Substitutions in a minibinder against ubiquitinyl hydrolase 1

The surface of ubiquitinyl hydrolase 1 covered by the binder was mostly helical, with aromatic side chains lying among acidic, basic and polar ones. The binder was a 75-residue minibinder. All structures and binding effects described here were predicted by computation, and none was measured.

Target sequence: MTEEQFHRKMAAELFNRTWDLLDKKERTTEEVDELIHAGHASRFHWGKVGEPVNLARGEQQLSHIYAVLKRAEPALHHGRRALELCQSHGIADFDLAFAYEALARANSVGGNQPERDRYLGLAREAAKGIAKDEDRNYFLSQLETV

Starting binder sequence: DDDDEESSFAFFRRLLRALIAYYVREIRRKDSGASPAEIRKEVEAEAEKLFKFMTPRQRMRLEQPFDVELDEALQ

Modelled complex:
């Protein structure tokens, strides 16, 4: 296994472990700690070998972790980084839409209703750029949870 | 609901693993001179037919393990 293959494998496995933990209805203190470690470790490994889209998805996942944990500042930080990666690299479709959704959710957690509403509007506008109807419908259903 | 999406994720993961095993074997059987790059391209085309039925979250979770597992199968 090459060093590059190792980093890609760790990034992907930790990304999926993070989603397994995020999908739980309740988490122990140990599971919360693992959630944070796994999310950041996944992003770290993508930082070694990943394409910009891998980095953007890693940042979106981190934003979502902190939104679930009700920690607004890091949710905003990572949501902004996801959006910056999308904008600077021309990443569109559902990745761009989810970057705006992450910022809407982060601002909701932070009690900033005007910014939540602004990013909801941007997310809905970005959803028009999602090519596949089923993907767009899925995204809009997730957006309604913000 | 999230539980329903997680059940279908496990189903798609099993299908992608079976897809890799089947098509890598069949392409090599039909063309023993096929390069790993040629096999990868064909297997990716078949996998795309499955990815089209997945939600964006399912695709994000499965694309990266798929690439890793296909690389391993082609070694």

The starting design could not be placed on the target with confidence. Each mutant was made from the best design so far, the incumbent, and compared with it. Substitution positions refer to the binder.

The first mutant combined P to A at position 56 with E to Q at position 63, and predicted binding was weaker. Both sites lay in the binder's third helix. Neither design had a reliable placement, so contacts could not explain the difference. The starting design remained the incumbent.

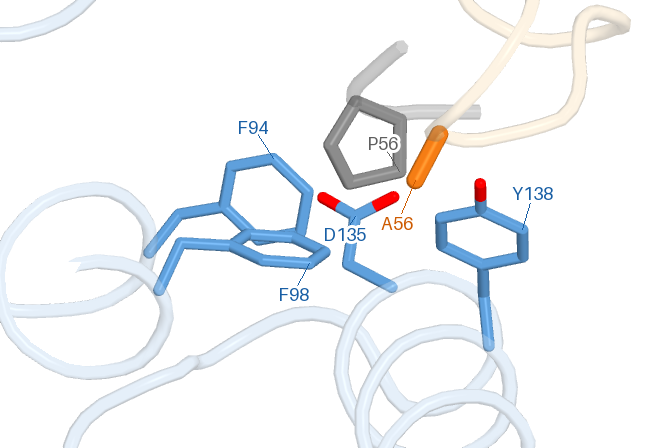
P to A at position 56 near target F94, D135 and Y138, with the old side chain gray, the new one orange and target residues blue. Dashes in these pictures mark polar contacts in a single prediction; the discussion ignores those that don't recur across predictions.

R to I at position 57, together with R to M at position 59, also weakened predicted binding. The pair replaced positive charges in the third helix with hydrophobic groups, but the placement stayed uncertain and offered no explanation. Neither was kept.

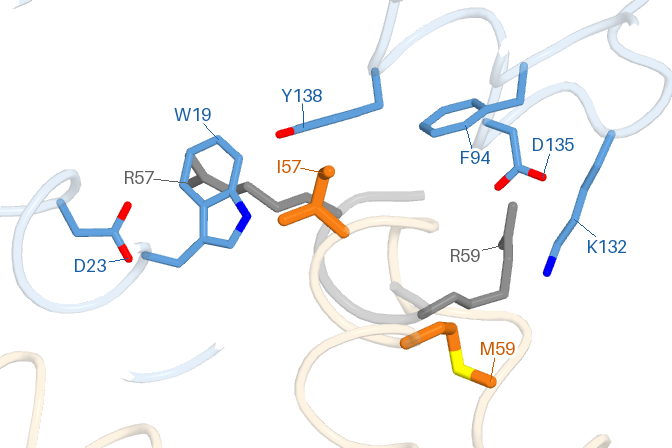
R to I at position 57 and R to M at position 59, with target W19, D23, K132 and D135.

With D to P at position 67, predicted binding became much stronger. The binder now had a defined placement, although P67, in the third helix, made no consistent contact with the target. The effect was presumably indirect, perhaps because proline restricted the backbone in a way that positioned neighboring residues. This mutant became the incumbent.

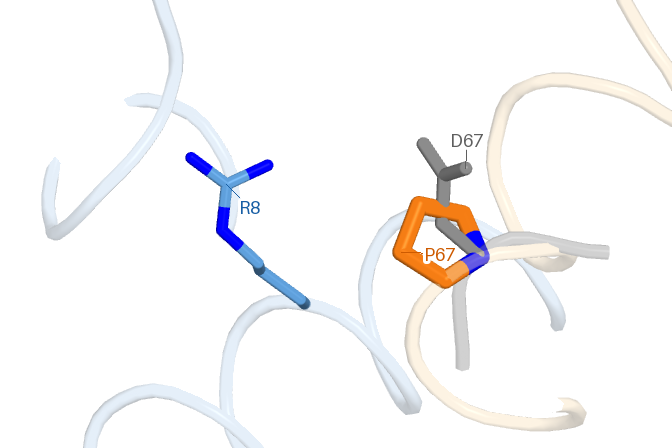
D to P at position 67, with target R8.

Changing R to Q at position 61 gave weaker predicted binding. From the third helix, the arginine had lain against target F15, N16 and W19, hydrogen-bonded with N16 and formed a salt bridge with D20. Glutamine kept only the W19 contact, and the binder shifted, with binder E5 losing target Y138 and other contacts forming. The site appeared to need arginine's reach and charge, and R61 was retained.

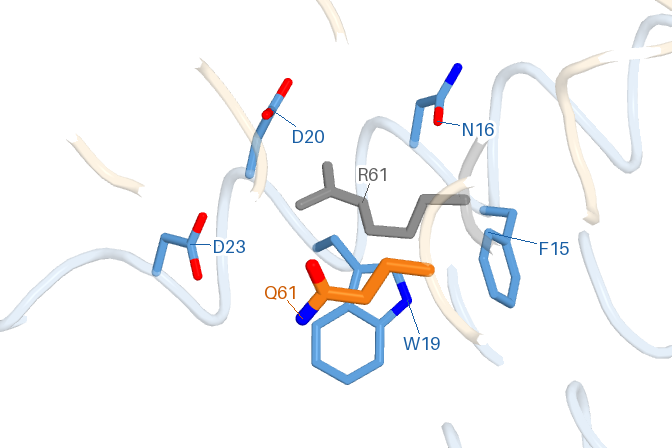
R to Q at position 61, with target F15, N16, W19 and D20.

Predicted binding was much weaker for R to N at position 59. The arginine had formed a salt bridge with target D135, despite lying near the like charge of target K132. With the short, neutral asparagine, the binder no longer had a reliable placement, suggesting that the bridge outweighed the repulsion. The incumbent stood.

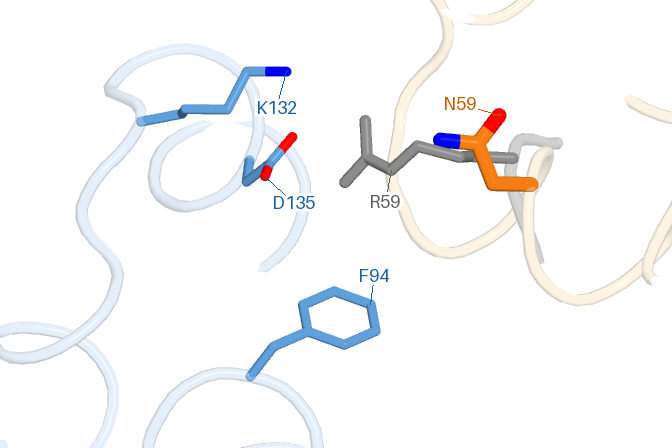
R to N at position 59, with target F94, K132 and D135.

E to R at position 72 caused a large drop in predicted binding. The glutamate, late in the third helix, had formed a salt bridge with target K9, which arginine only grazed. Binder F9 gained contacts, but binder E5 lost target Y138 and binder R61 lost a hydrogen bond to N16. Reversing the charge beside a lysine was the likely cause, and the mutant was discarded.

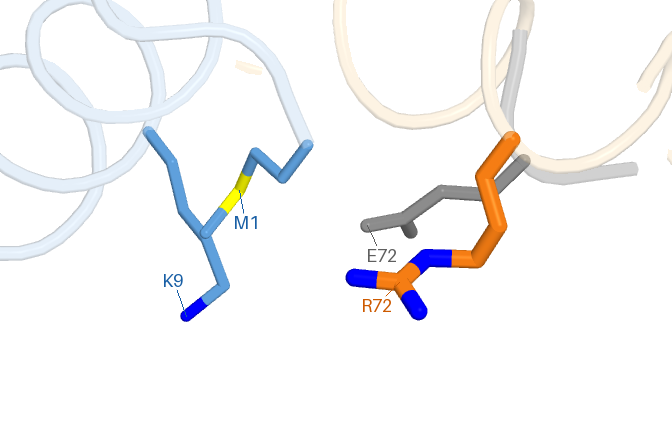
E to R at position 72, with target M1 and K9.

K to A at position 52 left predicted binding about the same. This residue in the second helix hydrogen-bonded to target K132 through its backbone, which alanine did equally. The lysine side chain therefore seemed dispensable, though the substitution was not adopted.

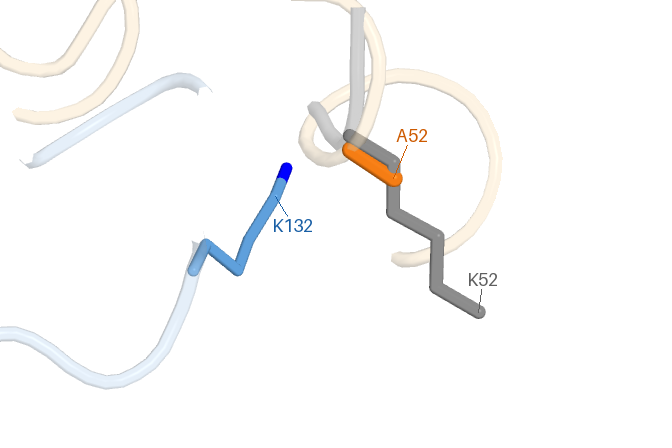
K to A at position 52, with target K132.

The next mutant paired E to I at position 6 with Q to A at position 64, and predicted binding was stronger. In the first helix, isoleucine rested against target D23, where glutamate had placed a like charge. In the third, alanine kept the glutamine's contact with target W46 and added A12 and F15. Binder R61 also gained a salt bridge with D23. Relief of repulsion and a closer fit were both plausible, but their shares could not be separated. Both substitutions entered the incumbent.

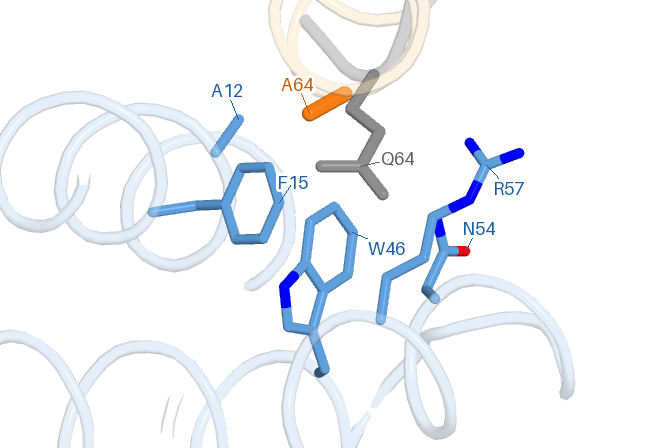
Q to A at position 64, with target A12, F15 and W46.

M to Y at position 60 made predicted binding much weaker. The methionine had extended from the third helix to target F15, R57, F94 and F98, a largely aromatic pocket. With tyrosine, the binder could not be placed confidently. A rigid ring with a polar tip probably fitted poorly where a flexible nonpolar chain had sat, and M60 stayed.

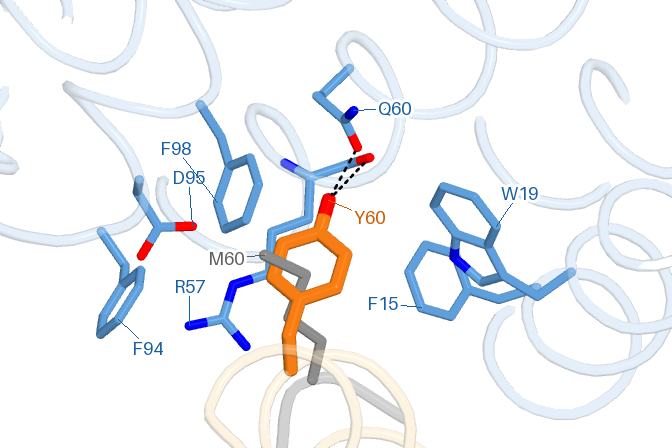
M to Y at position 60, with target F15, R57, F94 and F98.

When M to G at position 60 was combined with E to Y at position 72, predicted binding again fell sharply. Glycine made only marginal contact with target F15 and R57, while tyrosine lost the salt bridge to target K9 and found no steady partner. Emptying the pocket and removing the charge could each have contributed. The incumbent was unchanged.

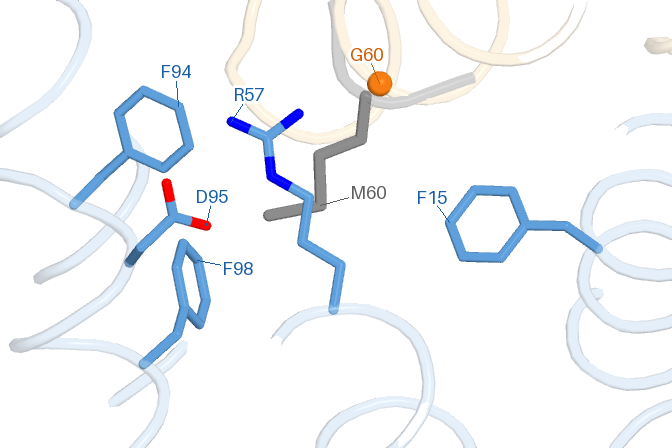
M to G at position 60, with target F15, R57, F94 and F98.

F to A at position 9 with L to I at position 70 produced much weaker predicted binding. The phenylalanine, in the first helix, had only brushed target N16, and alanine brushed D23 instead. Neither residue at position 70 held a steady target contact. The binder shifted, and its R57 lost a salt bridge with target D23. The sparse contacts at the substituted sites did not explain the loss, which may have arisen within the binder's own fold. The pair was dropped.

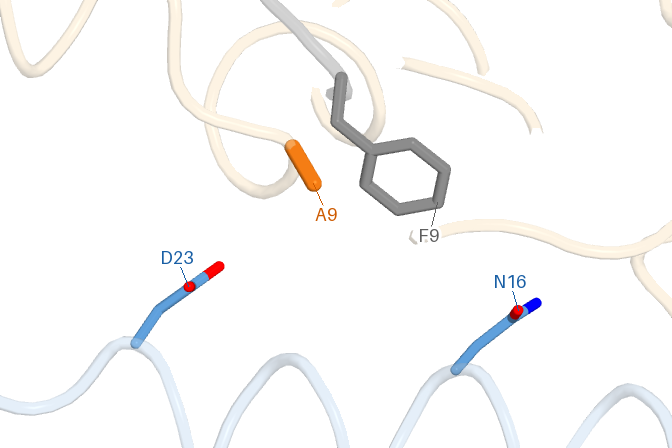
F to A at position 9, with target N16 and D23.

For P to L at position 65, predicted binding was stronger. Proline, in the third helix, had touched only target A12, whereas leucine also lay against E13 and N16. The broader coverage of this target helix apparently outweighed the loss of binder M60's contact with F94 and the approach of binder E72 to the like charge of E13. This mutant took over as the incumbent.

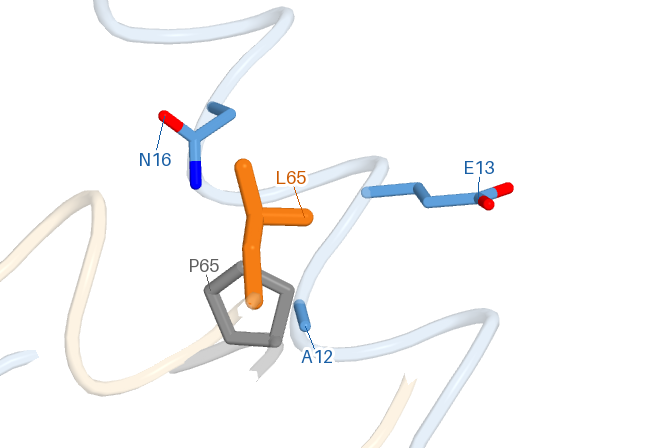
P to L at position 65, with target A12, E13 and N16.

L to G at position 65 weakened predicted binding. Glycine scarcely reached target A12 and lost E13 and N16, and binder E5 lost its hold on target Y138. The result suggested that leucine had helped through its side chain, beyond simply removing a proline. L65 was kept.

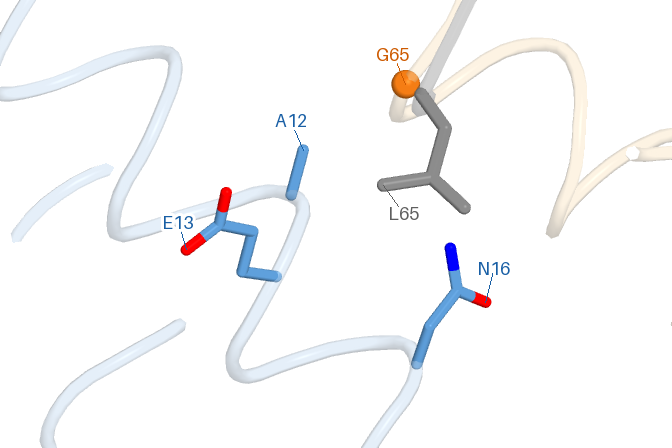
L to G at position 65, with target A12, E13 and N16.

Predicted binding hardly changed with I to S at position 6. Serine hydrogen-bonded to target D23, where isoleucine had simply rested against it. The site thus appeared not to require a hydrophobic side chain, and the incumbent was retained.

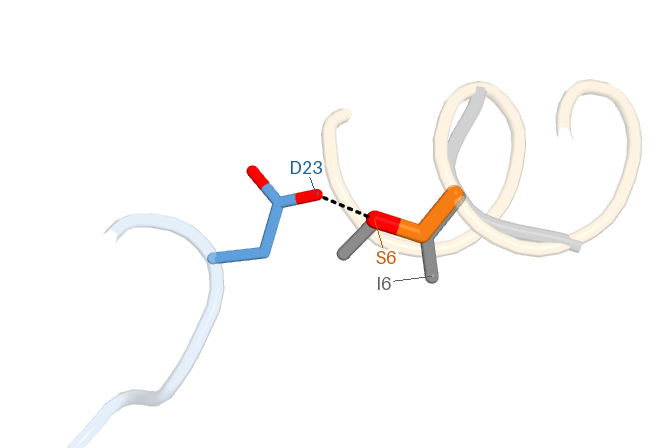
I to S at position 6, with target D23.

A mutant carrying K to R at position 52 and R to N at position 61 had much weaker predicted binding. The backbone hydrogen bond from position 52 to target K132 persisted. Asparagine at 61 still touched target N16 and bonded to it through the backbone, but lost W19 and the salt bridges with D20 and D23. Position 61 was the likelier cause, given the earlier glutamine result, although it was not isolated here. Neither substitution was carried forward.

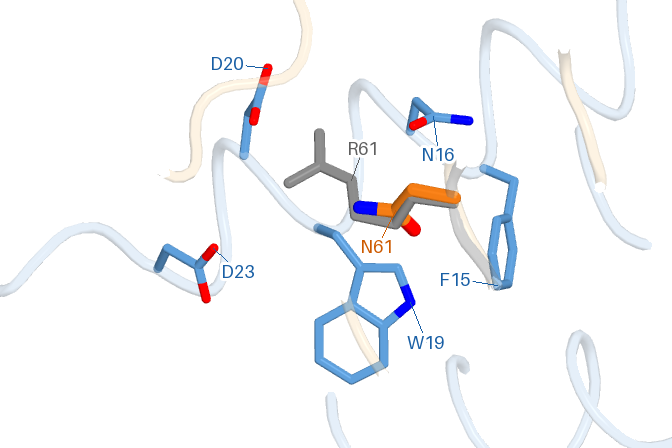
R to N at position 61, with target N16, W19, D20 and D23.

I to H at position 6, made alongside R to T at position 61, greatly weakened predicted binding. Histidine had no lasting contact with target D23. Threonine touched only target N16, without the arginine's hydrogen bonds or salt bridges. This was consistent with a need for arginine at 61, though histidine may have added to the loss. The incumbent stood.

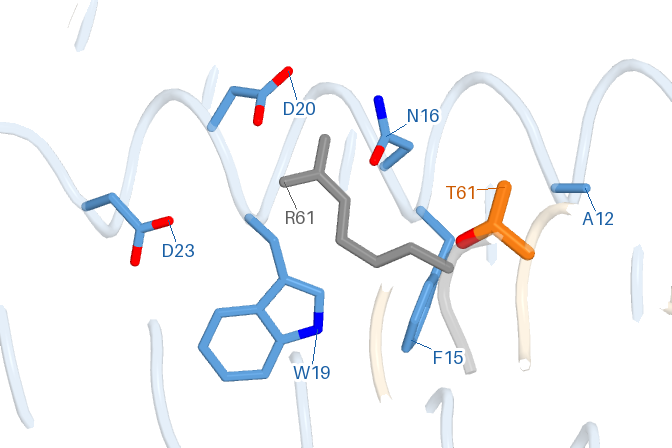
R to T at position 61, with target N16, W19, D20 and D23.

F to Y at position 9 and E to L at position 63 together had little effect on predicted binding. Tyrosine formed a hydrogen bond with target N16, which phenylalanine had only skimmed, while leucine gave up the glutamate's salt bridge with target R57. The changes may have offset each other, or both may have been minor. They were not adopted.

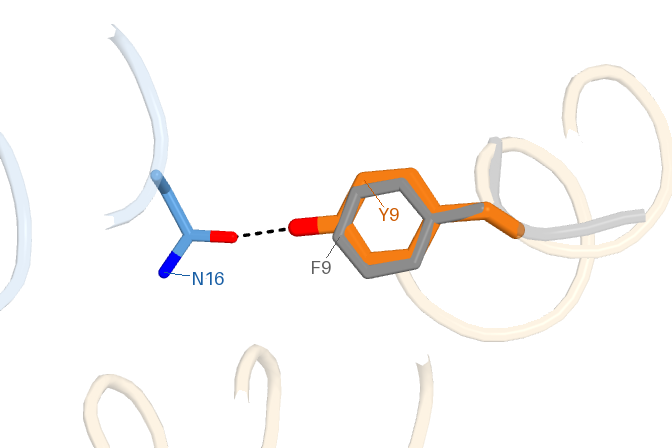
F to Y at position 9, with target N16.

With I to A at position 6 and R to L at position 57, predicted binding was essentially unchanged. Alanine lost the contact with target D23, while leucine lay against target W19 as arginine had. Nonpolar contact with the tryptophan ring seemed sufficient at position 57 in this pairing. The incumbent was kept.

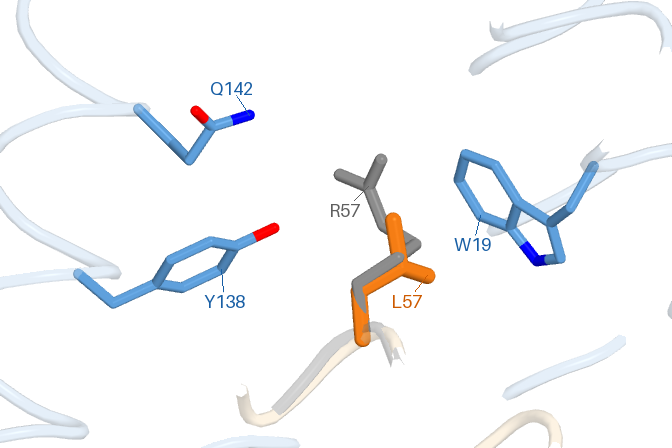
R to L at position 57, with target W19, Y138 and Q142.

The best design overall was the mutant that introduced L65. It carried E to I at position 6, Q to A at position 64, P to L at position 65 and D to P at position 67. Its predicted binding was much stronger than that of the starting design, and its interface was modelled with confidence.

Final binder sequence: DDDDEISSFAFFRRLLRALIAYYVREIRRKDSGASPAEIRKEVEAEAEKLFKFMTPRQRMRLEALFPVELDEALQ

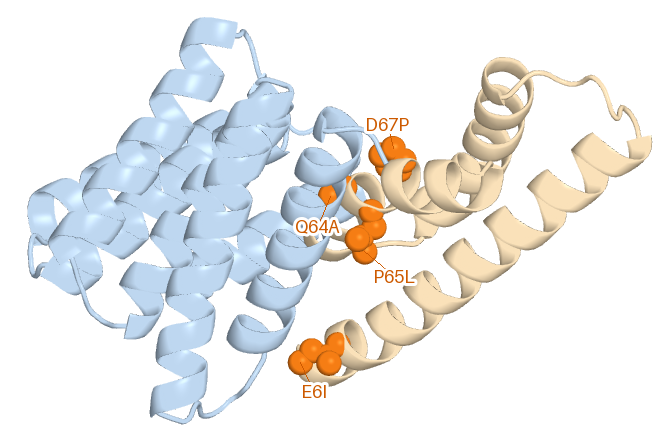
The whole final complex, with the target pale blue, the binder pale orange and side chains that differ from the start as orange spheres.

The predictions favored an interface carried mainly by the binder's third helix. They favored arginine at 59 for target D135, flexible nonpolar methionine at 60 against target F15 and R57, and arginine at 61 spanning target N16, W19, D20 and D23. Further along, they favored leucine at 65 over target A12, E13 and N16, proline at 67 despite its lack of steady contact, and glutamate at 72 facing target K9. A small residue at 64 beside target W46 was favored only as part of a pair. Binder E5, T55 and P56 lay against target Y138, but none was tested alone.

Positions 6, 52 and 57 appeared more tolerant, with isoleucine, serine or alanine acceptable at 6, alanine at 52 and leucine at 57, some only as tested in pairs. The predictions argued against shorter neutral residues at 59 or 61, tyrosine at 60, glycine at 65 and a positive charge at 72. Less certainly, they also argued against glycine at 60 and an acid at 6, next to target D23.